Engineer: The problem is how a small helical protein can cover a patch where hydrophobic side chains, serines and strand backbone lie close to acidic residues, given that any polar group it buries gives up its water. The target is bacterial phosphoribosylglycinamide formyltransferase, and the binder has 64 residues, with two helices joined by a loop.

Target sequence: MKRFAIFASGSGSNAEAIWQAIADGQLSAECVLLVTDKPEATVLDRAERYGISSFSFTPKAYASKEEFEEEILVLLRTLRVDYIVLAGYMRLIGNVLLSAYPNRILNIHPSLLPAFPGKDAIGQALDANVPTSGVTVHYVDAGMDTGPIIAQASVEIEGCDRTEATRRIQTIEHQLYPRVLQQVLNQQEVFK

Starting binder: MKEYKEALKELQDIVFGFFRKYGDKYSGDEHGKIFKAYSKLQRKILKEYFKEKRRELAGGEPTN

Folding the sequences together gives this model.
């Protein structure tokens, strides 16, 4: 059974959807750690309720991204983590973790990439008045939102305000991410 | 309040300090046992922290 860590910075609704999918038997994998760069983030409360261990840190307490990623990597190796799953983590993954987890870091983004990359993708889609946006799950590389796409799902947002568009997109995220994780973590093919 | 947040930080620092200093001297099974103990204490402190945080958000009005 594959072991993974979730990285999150905020409310953790995707993290909870993943933990619920494990509890429901829809995802055959073990989340062994929540990592957060926000010691007061609501996702910590969700993790406690699901019995998920956590590591929190304050980035400003470290001299560099390399420094805090090296400490995170100690934990990931100690816990024998196979995959990193980004679920609302607001920081770019640096070279320490990229080098240690090549092709083993996933992210979910609330648009149909390559459309609306970066910050506030839902707001970007609304400002562009597109009738359809979506959700993308992809591998993480050194760029922002540029790694190979694993799966996408469309979301109709015509006529939505931000609250309704966010609700629709999050509903699809909560369905798509656990399904993709089930495929990726239980498809054992070691690619050359 | 801040006491719970400080306690979480101190607990985490102790466990990390242990893994940095002694991680090569113990098997992965021993690290797993230490992490399990850390996790129990952490979750108990987090439970109290969020319980207090919810009180602060709900109880902003003085009654007298």
């Amino acid at each position: 059974m594959k072991r993974f860590a979730i990285f999150a910075s905020g409310s953790g609704s995707n993290a909870e959807a993943i933990w619920q999918a494990i509890a429901d038997g829809q995802l055959s994998a073990e989340c062994v750690l929540l990592v957060t760069d926000k010691p007061e983030a609501t996702v910590l409360d969700r993790a406690e309720r699901y019995g998920i261990s956590s590591f929190s840190f304050t980035p400003k307490a470290y001299a560099s991204k390399e420094e805090f990623e090296e400490e995170i990597l100690v934990l990931l190796r100690t816990l024998r983590v196979d995959y990193i799953v980004l679920a609302g983590y607001m920081r770019l993954i640096g070279n320490v973790l990229l080098s240690a987890y090549p092709n083993r870091i996933l992210n979910i983004h609330p648009s149909l990439l390559p459309a609306f990359p970066g910050k506030d993708a839902i707001g970007q889609a609304l400002d562009a008045n597109v009738p359809t946006s979506g959700v993308t799950v992809h591998y993480v590389d050194a760029g922002m939102d540029t790694g190979p796409i694993i799966a996408q799902a469309s979301v109709e947002i015509e006529g939505c305000d931000r609250t309704e568009a966010t609700r629709r997109i999050q509903t699809i995220e909560h369905q798509l991410y656990p399904r993709v994780l089930q495929q990726v973590l239980n498809q054992q093919e070691v690619f050359k | 309040m801040k006491e719970y947040k400080e306690a979480l930080k101190e607990l985490q620092d102790i466990v990390f300090g242990f893994f940095r200093k002694y991680g090569d001297k113990y098997s992965g099974d021993e690290h797993g046992k230490i992490f399990k103990a850390y996790s129990k204490l952490q979750r108990k402190i987090l439970k109290e922290y969020f319980k207090e945080k919810r009180r602060e958000l709900a109880g902003g009005e003085p009654t007298n």

Analyst: All structures and outcomes here are computed, and none is confirmed by experiment. At the start, binder Phe16 and Phe35 between them cover target Leu33, Phe55, Leu75 and Leu79, while the later part of helix 2 runs past target Glu40, Asp45 and Glu48. Each step edits the best binder so far, the template, and is compared with it.

Engineer: What does Tyr38Asn do in helix 2?

Analyst: It is predicted to weaken binding greatly. The tyrosine hydrogen-bonds to the backbone of target Ser54, and asparagine may be too short to reach. The variant cannot be placed reliably, so its contacts are unknown.

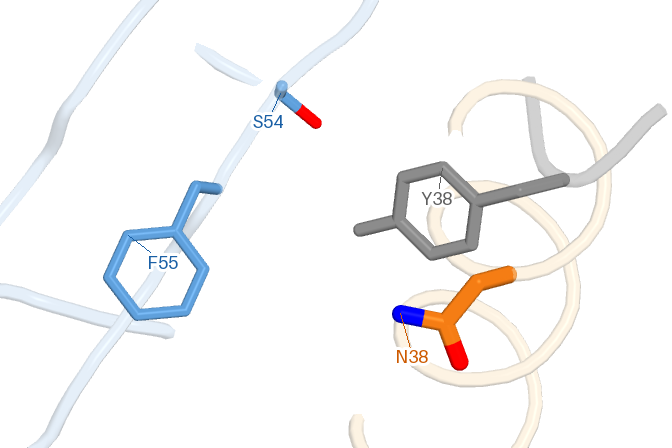
Tyr38Asn beside target Ser54 and Phe55, with the old side chain in gray, the new one in orange and target residues in blue. Throughout, dashed lines are the polar contacts of just the one model drawn; the discussion ignores those that don't recur across predictions.

Engineer: And Phe35Leu with Phe50Glu, both in helix 2?

Analyst: The prediction is about level, so the template stays. Leu35 keeps target Ser53 and Leu79 but loses Leu33. Glu50 gives up packing on target Leu44 and Asp45 and sits near the like charge of Glu40. The binder also shifts, trading several hydrogen bonds, so gains may be offsetting losses.

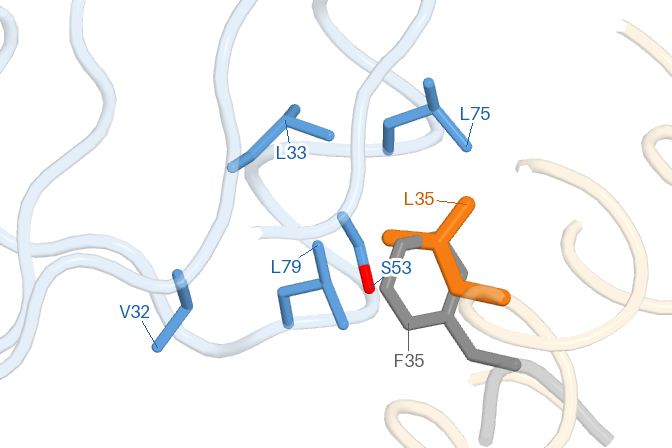
Phe35Leu among target Val32, Leu33, Ser53, Leu75 and Leu79.

Engineer: How does Arg20Lys fare in helix 1?

Analyst: It comes out far ahead in the prediction and becomes the template. Lysine keeps the salt bridge to target Glu71 and adds packing on Val74. The pose shifts: binder Gln12 now hydrogen-bonds to target Tyr62 and Glu71, binder Phe16 reaches target Val74, and earlier hydrogen bonds to target Ser53, Ser54 and Ser56 go. The previous step makes the same trade without a net gain, so lysine's own fit against the target helix may matter.

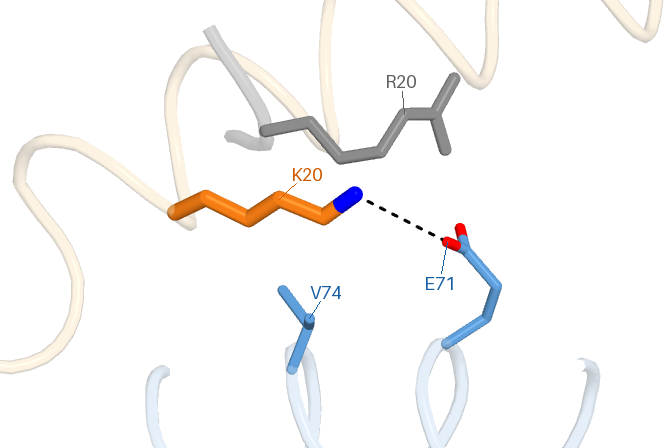
Arg20Lys next to target Glu71 and Val74.

Engineer: What about Gln12Val in helix 1 with Ser27Asp in the loop?

Analyst: The pair is expected to hurt badly. Valine cannot make glutamine's hydrogen bonds to target Tyr62 and Glu71, and it loses the packing on Phe55. Binder position 27 loses only a faint contact with target Arg80. That makes Gln12Val the likelier cause, though it is not tested alone.

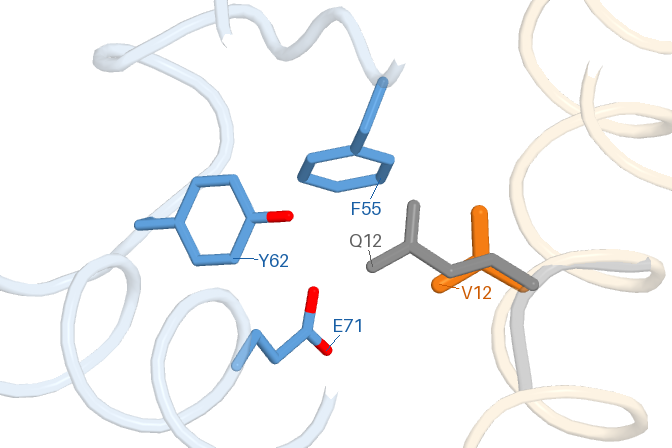
Gln12Val with target Phe55, Tyr62 and Glu71.

Engineer: Suppose both helices change, with Phe16Tyr and Phe35Ile?

Analyst: That is predicted to impair binding severely. In the template, binder Phe16 lies on target Phe55, Glu71, Val74 and Leu75, while binder Phe35 spans target Leu33, Ser53 through Phe55, Leu75 and Leu79. The variant has no dependable pose. Burying a hydroxyl could be costly, as could exchanging a flat ring for a smaller, branched side chain.

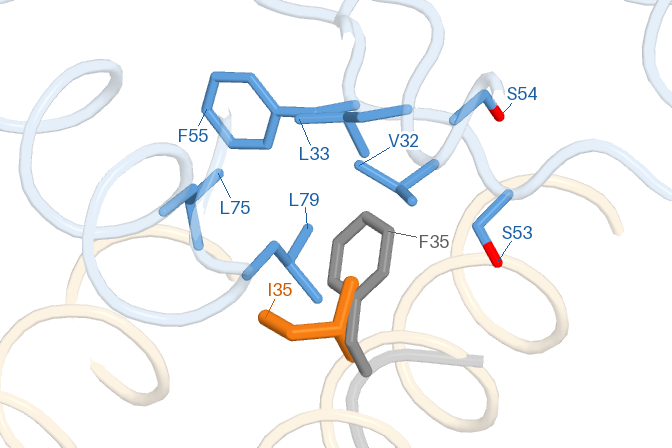
Phe35Ile amid target Leu33, Phe55, Leu75, Leu79 and their neighbours.

Engineer: What follows from Ser27Phe with Phe50Leu?

Analyst: This variant comes out behind in the prediction. In the current pose binder Phe50 rests on target Pro39 and Glu40, and leucine keeps only Glu40. Binder Phe27 finds no lasting partner. Elsewhere, binder Phe16 loses target Val74, and binder Asp13 approaches the like charge of target Glu71. Reduced packing plausibly contributes, but neither edit can take the blame alone.

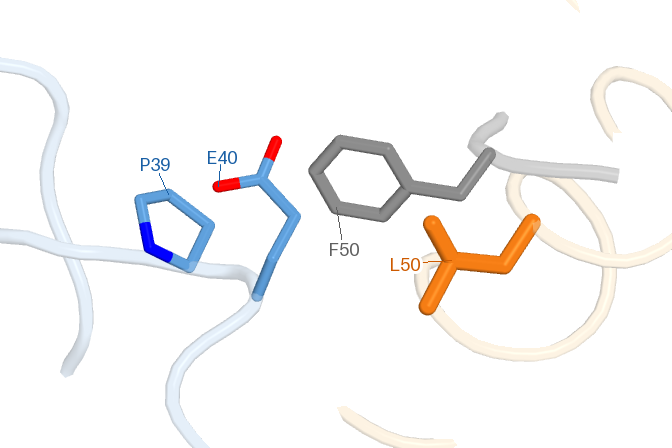
Phe50Leu against target Pro39 and Glu40.

Engineer: And Lys36Arg with Gln42Phe, along helix 2?

Analyst: Together they are predicted to weaken binding sharply, and no trustworthy pose emerges. Binder Lys36 only grazes target Ser53, whereas binder Gln42 hydrogen-bonds to the backbone of target Ser56. Phenylalanine cannot supply that bond, which may explain the loss, although the arginine could contribute.

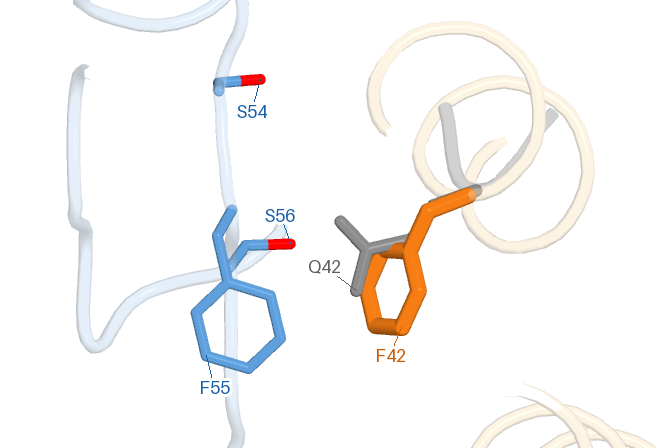
Gln42Phe, with the variant laid onto the template's pose, near target Ser54, Phe55 and Ser56.

Engineer: What happens with Leu46Pro, further along that helix?

Analyst: It falls far behind in the prediction. Leucine packs against target Pro39, while the new proline makes no stable contact, and binder Phe50 loses its hold on Pro39 too. Proline lacks the backbone amide hydrogen that a helix uses, so it probably distorts this stretch.

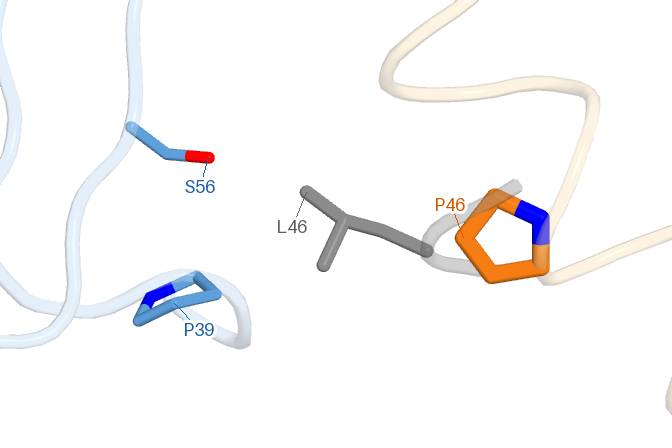
Leu46Pro near target Pro39 and Ser56.

Engineer: How about Phe35Leu by itself?

Analyst: On this template it is expected to hurt greatly. The ring's broad contact with the target, including Leu33, Phe55 and Leu75, gives way to a complex that cannot be modelled with confidence. The same edit appears in a level result earlier, but alongside Phe50Glu and before Arg20Lys. The ring touches more of the target in the present template, so there may be more to lose.

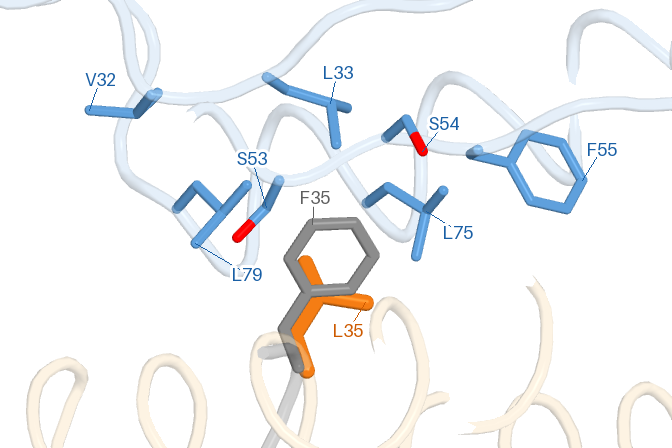
Phe35Leu surrounded by target residues including Leu33, Phe55, Leu75 and Leu79.

Engineer: What of Tyr26Met in the loop, paired with Lys36Arg?

Analyst: They are predicted to impair binding heavily. Binder position 26 brushes target Arg80 either way, and Arg36 loses lysine's light touch on target Ser53. Those small changes hardly explain the result. The effect may be indirect, since binder Gln12 loses its bond to target Glu71 and binder Phe35 comes off target Phe55.

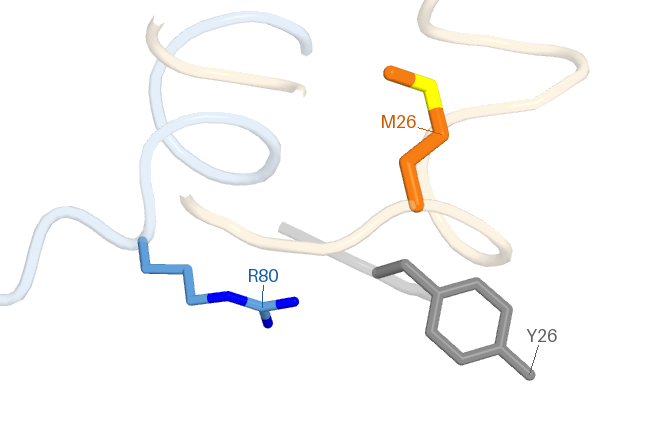
Tyr26Met beside target Arg80.

Engineer: Where does Ser27Glu with Leu46Tyr land?

Analyst: It is predicted to improve binding, and both edits enter the template. Glu27, like serine, only skims target Arg80. Tyr46 keeps target Pro39 and extends to Ser56, against which binder Gln42 now also packs. The larger ring seems to bridge the target's loop and strand.

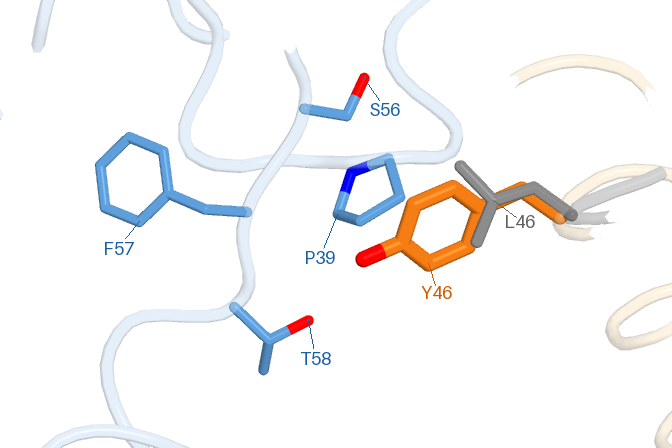
Leu46Tyr with target Pro39, Ser56, Phe57 and Thr58.

Engineer: And the helix 2 neighbours Tyr38Asn and Ser39Gln?

Analyst: They come out far behind in the prediction, with no reliable placement. In the template, binder Tyr38 leans on target Phe55, and binder Ser39 fits against target Ser53 while bonding to the Ser54 backbone. Glutamine may crowd that spot, but Tyr38Asn is very costly alone in the starting design and could suffice here.

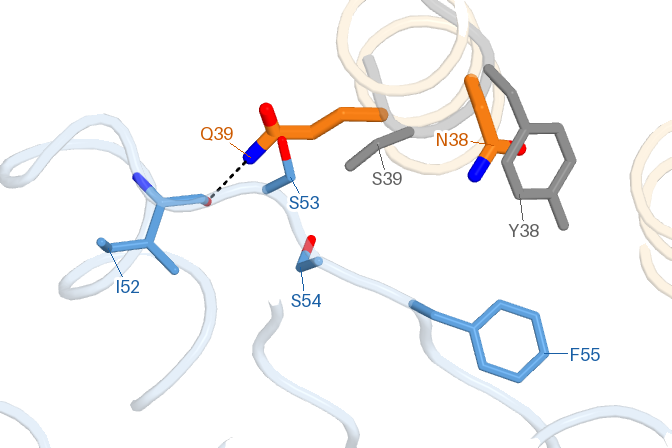
Ser39Gln and Tyr38Asn along target Ile52, Ser53, Ser54 and Phe55.

Engineer: What does His31Asn do, early in helix 2?

Analyst: Predicted binding is essentially unchanged, and the template keeps histidine. Both side chains rest on target Thr78, suggesting that this contact does not need a ring.

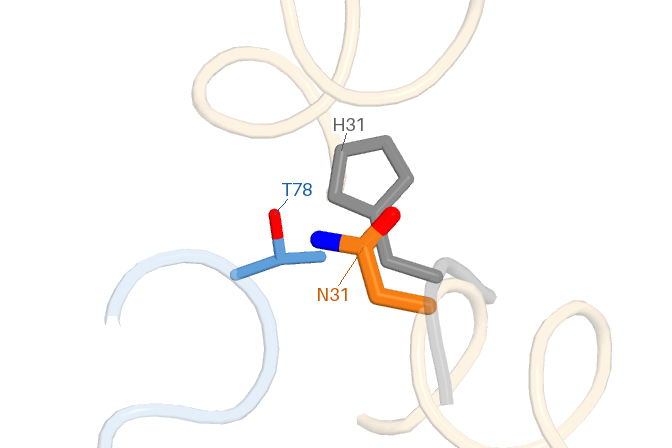
His31Asn against target Thr78.

Engineer: What about Glu27Ser, restoring the starting loop residue?

Analyst: It comes out about even in the prediction, so Glu27 stays. Serine loses the marginal contact with target Arg80, while the backbones of binder Gly23 and Tyr26 bond to that arginine and binder Asp29 pairs with target Arg3. Because the earlier gain survives without the glutamate, Leu46Tyr appears to be its source.

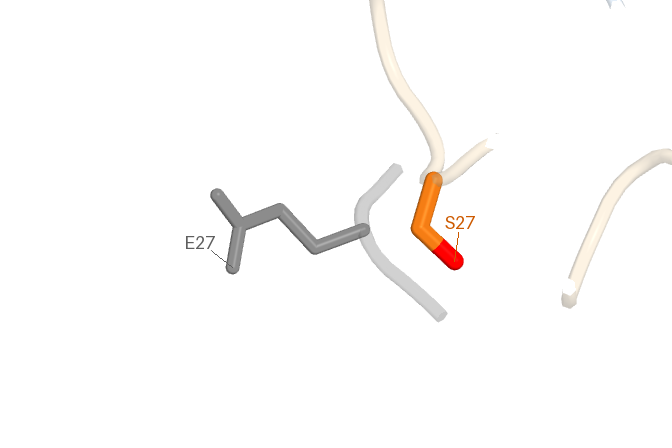
Glu27Ser, with the old binder laid onto the new pose and no target residue near enough to draw.

Engineer: How do Gly23Leu in the loop and Phe35Tyr fare?

Analyst: The combination is predicted to weaken binding by a large margin. Leu23 packs on target Arg77 and Thr78, where glycine scarcely reaches Thr78. Tyr35 gains a hydrogen bond to the target Ser54 backbone but leaves Phe55. Binder Phe19 and Tyr38 also lose their packing on target Leu75 and Phe55 respectively, and binder Gln42 loses its backbone bond. Either edit may be making new contacts at the expense of the surrounding fit.

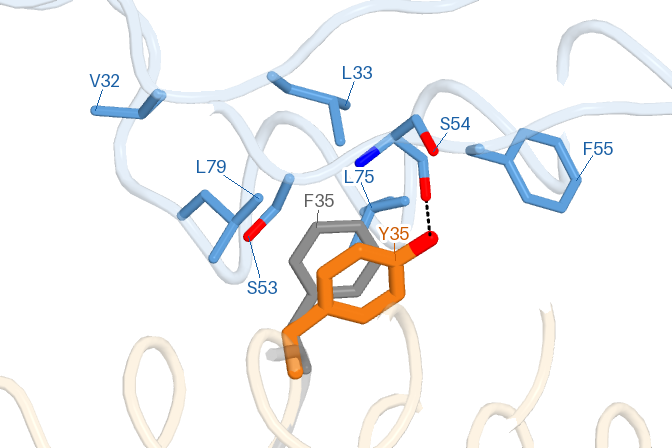
Phe35Tyr among target residues including Leu33, Ser54, Phe55, Leu75 and Leu79.

Engineer: And Lys36Thr with Glu56Arg, both in helix 2?

Analyst: These are predicted to strengthen binding, and both are carried forward. Threonine hydrogen-bonds to target Ser53, which lysine merely brushes. Binder position 56 has no persistent target contact before or after. The new bond is the more visible explanation, but the charge reversal could also suit this acidic site, and no step separates the two.

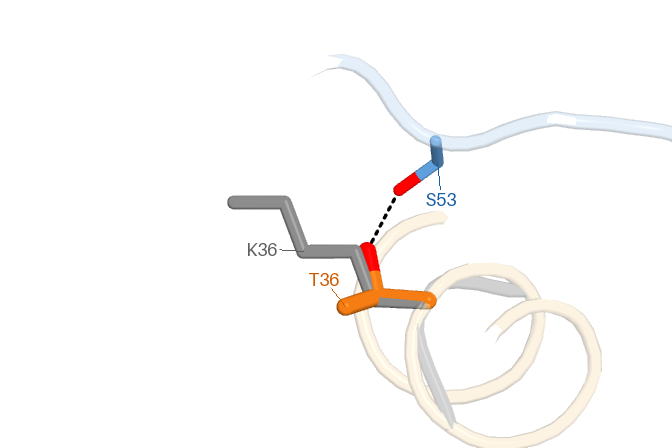
Lys36Thr beside target Ser53.

Engineer: Which design is best overall?

Analyst: The one carrying Arg20Lys, Ser27Glu, Lys36Thr, Leu46Tyr and Glu56Arg. It comes out far ahead of the start in the prediction, with a confidently modelled interface.

Its sequence: MKEYKEALKELQDIVFGFFKKYGDKYEGDEHGKIFTAYSKLQRKIYKEYFKEKRRRLAGGEPTN

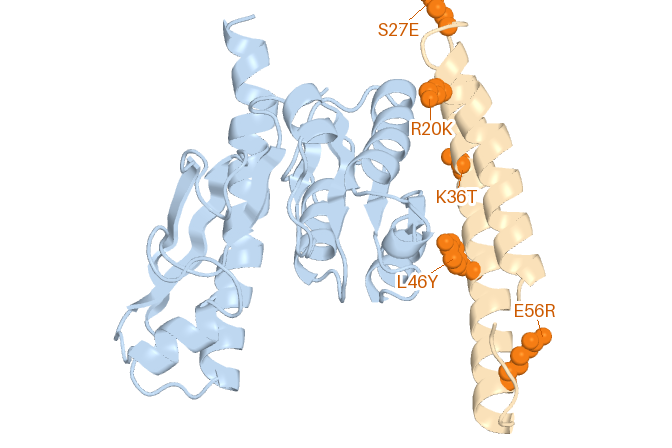
The whole final complex, with the target in pale blue, the binder in pale orange and side chains that differ from the start as orange spheres.

Engineer: So what does this target want from a binder?

Analyst: The predictions favor an aromatic core, with binder Phe16, Phe19, Phe35 and Tyr38 covering the patch around target Phe55 and Leu75. Beside it they favor lysine at binder position 20, lying on target Val74. Further along, they favor rings at binder positions 46 and 50 over target Pro39, with binder Arg43 and Lys47 meeting the acidic patch of target Asp45 and Glu48.

The favored design also matches the target's polar groups. Binder Gln12 bonds to target Tyr62 and Glu71, while binder Thr36, Ser39 and Gln42 bond along target Ser53, Ser54 and Ser56. There is some freedom at binder position 31, which accepts histidine or asparagine, and at 27, which accepts serine or glutamate.

In this pose, the predictions argue against shrinking binder Phe35 or Tyr38, or putting proline at 46. Less certainly, because those edits come in pairs, they disfavor hydroxyls on binder Phe16 or Phe35, hydrophobic replacements for Gln12 or Gln42, and arginine at 36.